Target, a protein adenylyltransferase (possibly just one domain of it): MTVPHNPDAKTYRNKLREMLPQLKDQYNVKYIGLFGSYIRGEQTPESDLDILVEFSKTPTLLQFIDLENHLSDNLGIKVDLVMKDSLKPNIGKHILSEVRTV

Starting antibody Fv, with the heavy and light chains each numbered sequentially: VH: EVKLEESGGGLVQPGGSMKLSCAASGFFYMFKLIDWVRQSPEKGLEWVAEIIFISNKIATNYAESVKGRFTISRDDSRSVVYLQMNNLKPEDTGIYYCTGFGYQYWGQGTTLTVSS VL: DIVLTQSPASLAVSLGQRATISCRASESVNLFDKNYLNWFQQKAGQPPKFLIYAASNLASGVPARFSGSGSGTDFSLIIHPVEEDDTAVYFCQQIMQEPETFGGGTKLEIK

Co-folded model of the target and the binder:
């Protein structure tokens, strides 16, 4: 199914929520949330979907990229996946202040 | 195989310029957050610069000792991050590493020597 | 700048015993219940290898005999049991604030 052109954050949040069992089981996802332009209501058709993730086990880079691609494919939008545990304080503060848990 | 590979180091006179490259084999994500770190016997490991691309924004930051002289940039079509170094000083001598994915991946380093 | 002071500068530990390496920060590296403190291993002629992030979390592929502890300003890297392959220099790093800084290193030798 094609994702509608420029859907809102609620649409992506609901889809991610449906995916949670697979994300937890297959990708060791402990936490997942949305942030960025979609949460601020500033998105354009060219905007990436910014996703914050935390893992129960630290992934390899290949596992992380596989998850990012999997999310992009299933959501029909380019996903910008960010690992919570690698956030630097300046960027992390802004992200954590706006993130909405899935 | 995941690999970061620095290139462009060498011998240069004080006041000269050099451009370093950091190529990331096969993975675009490594360019979301790239740091340059240098190492010398005198100063040990020293953070130099960062480039961050998150939420459709590019941010760059520099160590005070290199501000105004060094510029970090990225070319996504080639999967390369650059460090342009101008007005080089003897204290810039060292092994330069690019590192990504939250410091989990490091290249092998490229050596810069600034000497007359 | 946050200065990281490692101690000791070097230590020799018997095979199978416990090595403890200290890192003290001049300012707290804790923000929002996270300690922005990493540990690295560097062997001669190689780049640093990522070991520990956020003070206590093992990086992928790092053996369980490595552990990190501490909070705020006082941190430790613990290796137990020490193996021959652990001969290296160990560095702490803070990423709490810019400039990000590294400790001076601790050389571990197996006697």
């Amino acid at each position: 199914m094609t994702v509608p052109h420029n859907p809102d954050a609620k649409t992506y949040r609901n889809k991610l929520r449906e995916m949670l069992p697979q994300l937890k089981d297959q990708y060791n996802v402990k936490y997942i949330g949305l942030f960025g332009s979609y949460i601020r209501g500033e998105q354009t058709p060219e905007s990436d979907l910014d996703i914050l993730v935390e893992f129960s086990k630290t992934p390899t880079l290949l596992q992380f990229i596989d998850l990012e691609n999997h999310l992009s494919d299933n959501l029909g939008i380019k996903v910008d996946l960010v690992m919570k545990d690698s956030l630097k304080p300046n960027i992390g503060k802004h992200i954590l202040s706006e993130v909405r848990t899935v | 195989e995941v690999k970061l590979e620095e290139s462009g180091g060498g011998l240069v006179q004080p006041g000269g310029s050099m451009k370093l490259s950091c190529a990331a084999s096969g993975f675009f994500y490594m360019f979301k957050l790239i740091d340059w770190v240098r190492q010398s016997p005198e100063k040990g490991l020293e953070w130099v610069a960062e480039i961050i691309f998150i939420s459709n924004k590019i941010a760059t930051n520099y160590a005070e000792s290199v501000k105004g002289r060094f510029t970090i940039s990225r070319d996504d079509s080639r999967s390369v991050v650059y460090l342009q170094m101008n007005n080089l000083k003897p204290e810039d001598t060292g092994i330069y590493y690019c590192t990504g994915f939250g410091y989990q991946y490091w290249g092998q380093g490229t050596t810069l020597t600034v000497s007359s | 700048d946050i200065v990281l002071t490692q101690s000791p500068a070097s230590l020799a530990v018997s095979l199978g015993q416990r090595a403890t390496i200290s890192c003290r920060a001049s300012e707290s590296v804790n923000l929002f219940d996270k300690n922005y403190l990493n540990w690295f291993q560097q062997k001669a002629g190689q780049p640093p290898k990522f070991l520990i992030y956020a003070a206590s979390n093992l990086a992928s592929g790092v053996p369980a005999r490595f552990s990190g502890s501490g909070s705020g300003t006082d941190f430790s890297l613990i290796i137990h049991p020490v193996e021959e392959d652990d001969t290296a220099v160990y560095f702490c790093q803070q990423i709490m604030q810019e400039p990000e800084t590294f400790g001076g290193g601790t050389k571990l030798e197996i006697k």

The site includes a helical face bearing Leu61, Phe64, Ile65 and Glu68, a strand bearing Asp80 and Val82, and the stretch from Asp85 to Ile91. The heavy chain covers the first two, and both chains meet the third. All structures and binding effects here are computed, and none has been measured.

## Step 1: heavy CDR-H1 and CDR-H2

The heavy chain takes M30L, K32A, E50P and N56Y. Met30 rests on target Leu61, Lys32 forms salt bridges with Glu68 and Asp80, Glu50 pairs with Lys88, and Asn56 grazes Asp48. Predicted affinity falls sharply, and no reliable complex emerges. The lost charge pairs are plausible culprits, though proline could also distort CDR-H2.

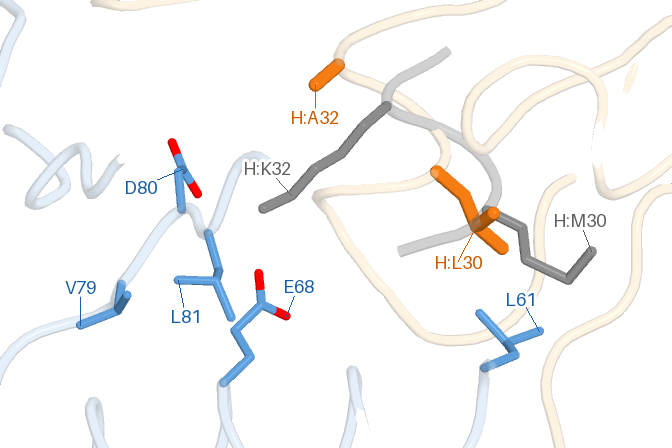
Heavy M30L and K32A near target Leu61, Glu68 and Asp80, with old side chains gray, new ones orange and target residues blue. Only one of the repeated predictions is pictured each time, with dashes for its possible hydrogen bonds; some don't hold up in repeat predictions, and the text doesn't count them.

## Step 2: three aromatics and a glycine

Back on the starting design, heavy Y29Q, F53Y and G102I join light Y36Q. Heavy Tyr29 brushes target Ile65 and Glu68, Phe53 has no steady partner, and Gly102 skims Ser86; light Tyr36 lies against Pro89. Predicted binding hardly moves, so the set is dropped. Heavy Ile102 packs against Ser86 while light Gln36 loses Pro89, possibly an even trade.

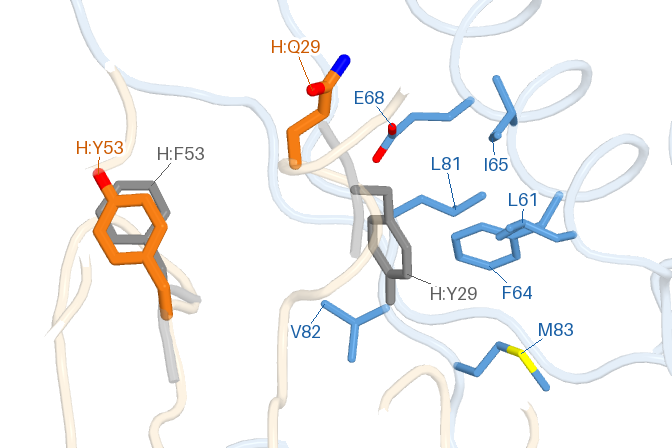
Heavy Y29Q and F53Y, with target Ile65, Glu68 and Val82.

## Step 3: both CDR3 loops

Heavy G102R comes with light E100K. The glycine skims target Ser86, and the glutamate forms a salt bridge with Lys88. The pair is strongly disfavored by the calculation, which finds no dependable binding mode. Light Lys100 would likely repel Lys88, although the bulky arginine may contribute.

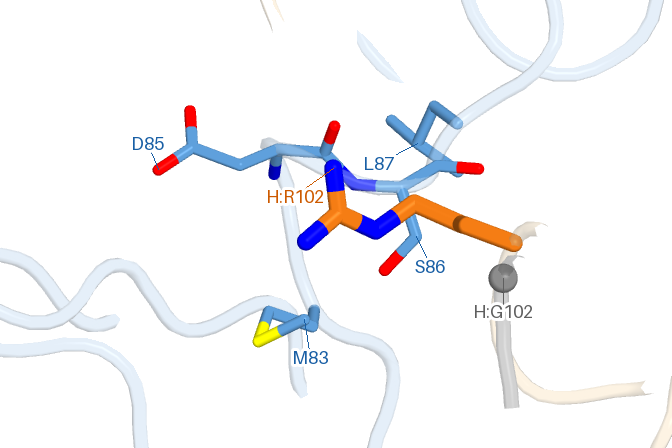
Heavy G102R laid onto the earlier design's pose, beside target Asp85 and Ser86.

## Step 4: heavy 29 and 56, light 36

Heavy Y29H and N56F accompany light Y36S. Heavy Tyr29 grazes target Ile65 and Glu68, heavy Asn56 grazes Asp48, and light Tyr36 packs against Pro89. Predicted affinity stays level, and the start remains the running best. Heavy His29 hydrogen-bonds to Glu68 and Phe56 leans on Ser47 and Asp48, while light Ser36 loses contact. As in step 2, the light tyrosine appears replaceable, at least alongside other mutations.

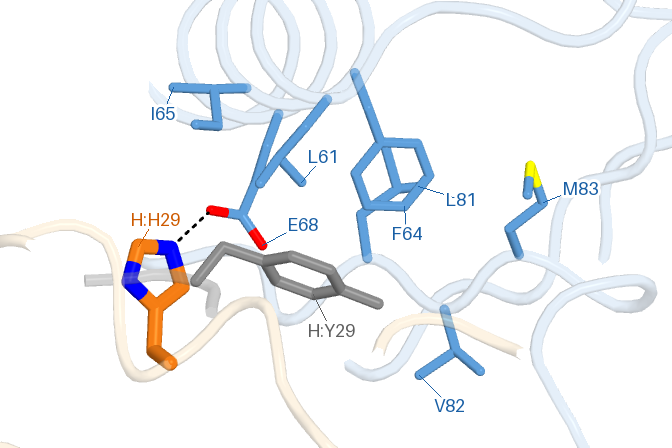
Heavy Y29H, with target Ile65 and Glu68.

## Step 5: heavy 29 and CDR-L3

Heavy Y29K is combined with light I95V, M96Y and E100D. Heavy Tyr29 brushes target Ile65 and Glu68, light Ile95 and Met96 brush Pro89, and light Glu100 pairs with Lys88. The calculation sees little difference, and nothing is kept. Light Asp100 preserves the salt bridge and the other new residues stay marginal, suggesting that either acid can serve Lys88.

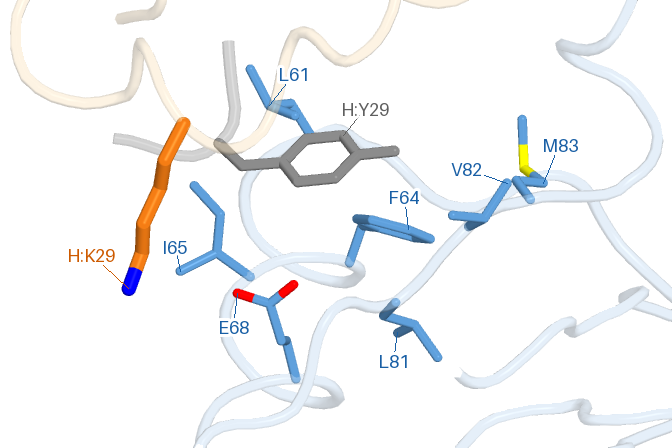
Heavy Y29K near target Ile65 and Glu68.

## Step 6: within CDR-H1

Heavy M30H and L33Y replace a methionine resting on target Leu61 and a leucine just reaching Lys88. Together they are predicted to boost binding, and this becomes the running best. His30 packs against Ile65 and hydrogen-bonds to Glu68, while Tyr33 lies along Lys88 and bonds to its backbone. Both offer a ring for packing plus a polar group, so either could explain the gain.

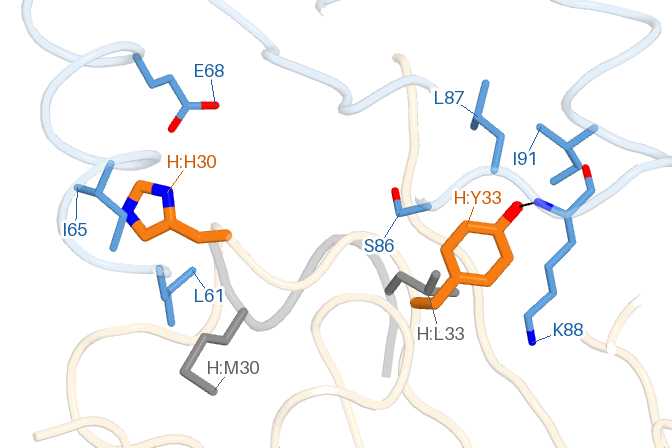
Heavy M30H and L33Y, with target Ile65, Glu68 and Lys88.

## Step 7: two acids

Heavy D35L and light E100N each replace a residue that forms a salt bridge with target Lys88. Predicted affinity falls steeply, with no trustworthy pose, and both are discarded. Only heavy Glu50 remains of the lysine's three acidic partners. This suggests that the cluster anchors the interface, though the two losses cannot be weighed separately.

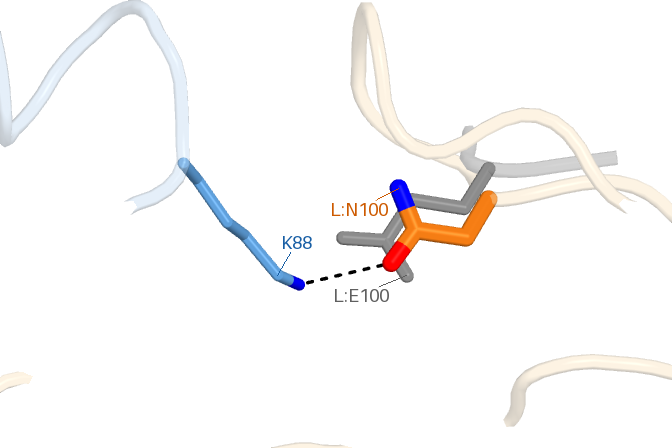
Light E100N beside target Lys88.

## Step 8: two charges and two tyrosines

Heavy K32W and D35S come with light Y36M and Y53S. Heavy Lys32 pairs with target Glu68 and Asp80 and touches Val82, and heavy Asp35 pairs with Lys88. Light Tyr36 contacts Pro89, and light Tyr53 contacts Thr58 and Asp85.

The set is predicted to diminish binding and is dropped. Heavy Trp32 packs against Val82 and Ser86, but heavy Ser35 reaches nothing steadily. Light Met36 leaves Pro89, and light Ser53 retains only the Thr58 hydrogen bond. The new packing probably cannot repay the missing salt bridges.

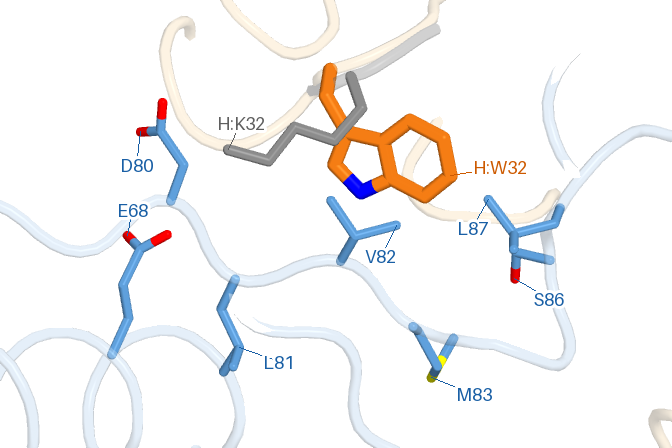
Heavy K32W, with target Glu68, Asp80, Val82 and Ser86.

## Step 9: the CDR-H3 rings

Heavy F101L and Y103T alter a phenylalanine packed against target Leu61 and Phe64 and a tyrosine that lies on Lys88 and hydrogen-bonds to it. Predicted affinity falls, so the running best stands. Leu101 only grazes Leu61 and Thr103 loses contact, presumably because both lack the rings' reach.

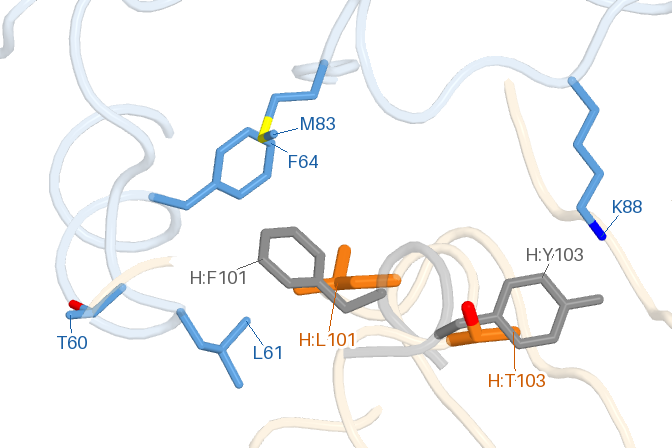
Heavy F101L and Y103T, with target Leu61, Phe64 and Lys88.

## Step 10: heavy 29 and 52

The mutations are heavy Y29E and I52V. Tyr29 now has no steady partner, and Ile52 packs against target Ile91. The calculation favors the pair, which carries forward. Glu29 makes no lasting contact and Val52 still meets Ile91, so neither explains the gain directly. A small repositioning may help: heavy Tyr33 gains Leu87, heavy Ile54 gains Val82, and light Lys34 pairs with Asp85.

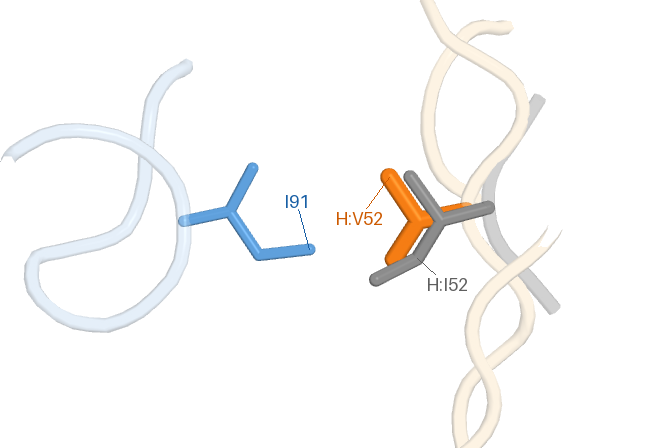
Heavy I52V against target Ile91.

## Step 11: around target Asp85 and Ser86

Heavy G102S joins light K34M and N57K. Heavy Gly102 skims target Ser86, light Lys34 holds Asp85 by a salt bridge and a backbone hydrogen bond, and light Asn57 has no steady partner.

Predicted affinity rises, and all three stay. Heavy Ser102 bonds to the Ser86 backbone, light Met34 packs against Asp85, and light Lys57 pairs with both Glu54 and Asp85. Light Phe32 also gains Lys93 and Leu96. Placing the positive charge between two acids may help, though its effect is not isolated.

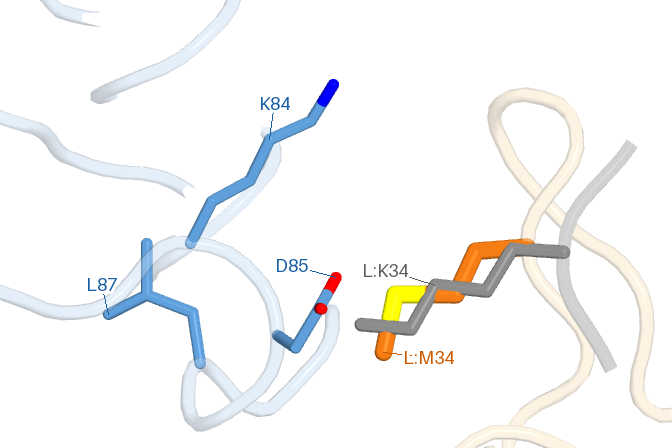
Light K34M beside target Lys84, Asp85 and Leu87.

## Step 12: heavy 33 and 56, light 57

Heavy Y33A and N56Q come with light K57Y. Heavy Tyr33 holds target Leu87 and Lys88, heavy Asn56 brushes Asp48, and light Lys57 bridges Glu54 and Asp85. The combination is predicted to diminish binding greatly and is not kept. Heavy Gln56 bonds to the backbone of Glu46 and Asp48, but heavy Ala33 and light Tyr57 lose contact. Those losses likely outweigh the new hydrogen bonds.

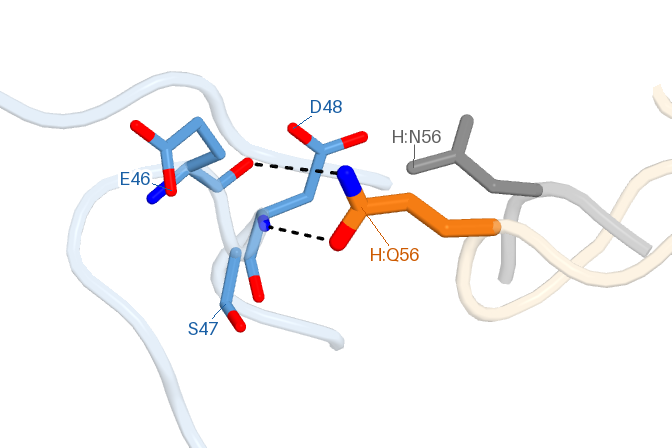
Heavy N56Q with target Glu46, Ser47 and Asp48.

## Step 13: heavy 35, 101 and 105

The heavy chain takes D35E, F101Y and Y105W. Asp35 pairs with target Lys88, Phe101 covers Leu61 and Phe64, and Tyr105 packs against Leu61 and bonds to its backbone. Predicted affinity is essentially unchanged, leaving the running best in place. Glu35 keeps the salt bridge and both rings keep their packing, though Trp105 lacks the hydrogen bond. Preserving charge and aromatic bulk seems sufficient here.

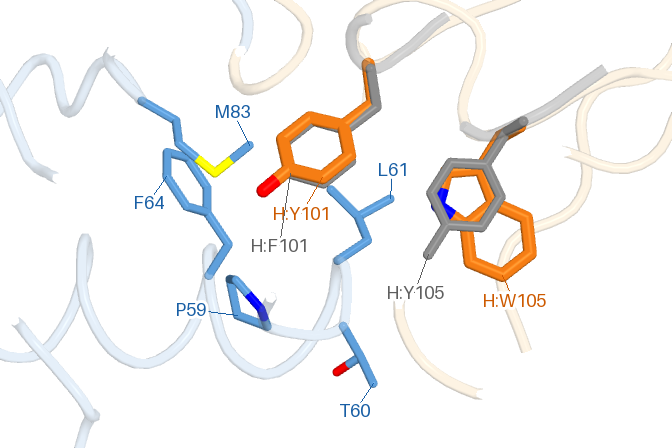
Heavy F101Y and Y105W, with target Leu61 and Phe64.

## Step 14: heavy 31 and CDR-L3

Heavy F31M accompanies light I95V and E100D. Heavy Phe31 rests on target Leu61, light Ile95 grazes Lys88 and Pro89, and light Glu100 packs and pairs with Lys88. This trio is favored by the calculation and becomes the running best.

Heavy Met31 keeps Leu61, light Val95 stays marginal, light Asp100 keeps the salt bridge, and heavy Val2 gains Leu62. Both light mutations appeared in the neutral step 5, hinting that the flexible methionine helps, but the background and accompanying mutations differ.

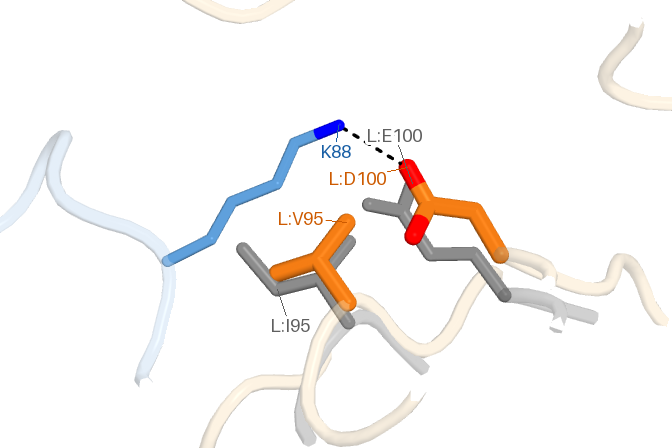
Light E100D and I95V near target Lys88.

## Step 15: two light-chain leucines

Light N30L replaces a residue without steady contact, and light E98L replaces one that brushes target Asn90. The calculation is indifferent, and neither is retained. Leu30 finds no partner and Leu98 merely grazes Lys88 and Asn90, so the added hydrophobic surface probably buries little.

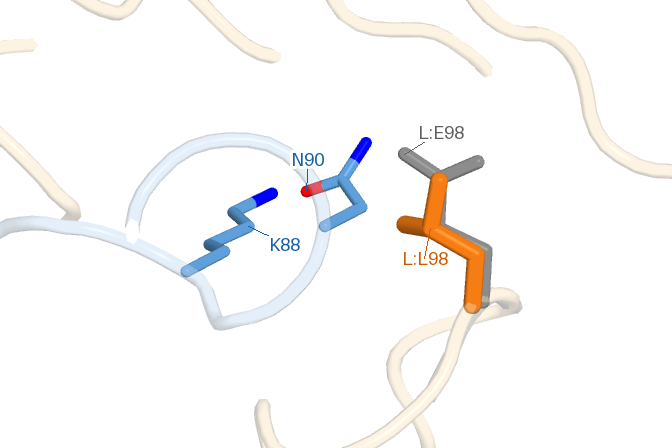
Light E98L near target Lys88 and Asn90.

## Step 16: the interface margins

Heavy F28L and F53K join light V29L and A59G. Of the old residues, only light Ala59 reaches the target, grazing Thr58. Predicted affinity rises, and all four are kept. Light Gly59 still skims Thr58, the other three make no steady contact, and light Phe32 gains Pro89. These contacts do little to explain the result, which may reflect loop shape.

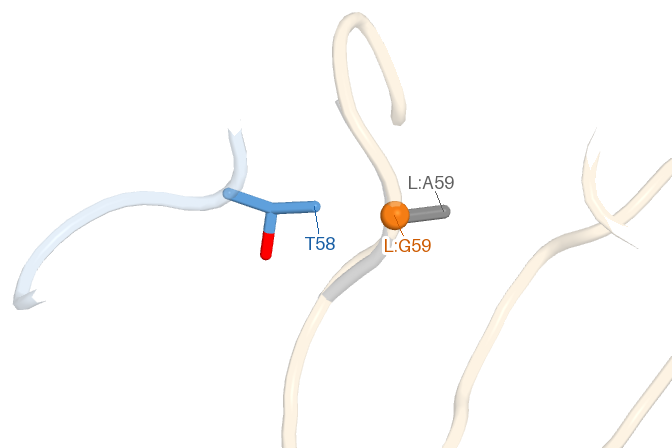
Light A59G beside target Thr58.

## What the predictions favor

The overall best combines steps 6, 10, 11, 14 and 16. It has a confidently modelled interface and is predicted to bind far better than the start.

Its sequences: VH: EVKLEESGGGLVQPGGSMKLSCAASGFLEHMKYIDWVRQSPEKGLEWVAEIVKISNKIATNYAESVKGRFTISRDDSRSVVYLQMNNLKPEDTGIYYCTGFSYQYWGQGTTLTVSS VL: DIVLTQSPASLAVSLGQRATISCRASESLNLFDMNYLNWFQQKAGQPPKFLIYAASKLGSGVPARFSGSGSGTDFSLIIHPVEEDDTAVYFCQQVMQEPDTFGGGTKLEIK

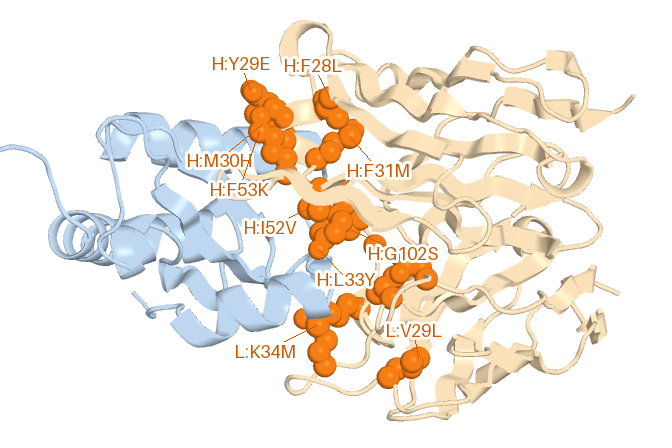
The whole final complex, with the target pale blue, the binder pale orange and side chains that differ from the start as orange spheres.

The predictions favor surrounding target Lys88 with acids at heavy 35, heavy 50 and light 100, with tyrosines at heavy 33 and 103 alongside. Either aspartate or glutamate is tolerated at heavy 35 and light 100. The target's acidic pairs appear to want lysines: heavy Lys32 for Glu68 and Asp80, and light Lys57 for Glu54 and Asp85.

Around target Leu61, Phe64 and Ile65, the favored binder has aromatics at heavy 27, 101 and 105, methionine at heavy 31, and a histidine at heavy 30 that also bonds to Glu68. Heavy Val52 and Ile54 cover Ile91, Phe35 and Val82, heavy Ser102 meets the Ser86 backbone, and light Phe32 covers Pro89, Lys93 and Leu96. Heavy 29 accepts varied side chains.

The calculations argue against neutralizing or reversing the paired charges, or shrinking heavy Tyr33 and the CDR-H3 rings at 101 and 103. Leucines added at light 30 and 98 bring no predicted benefit. Every step changes several residues, so these preferences for individual positions remain inferences.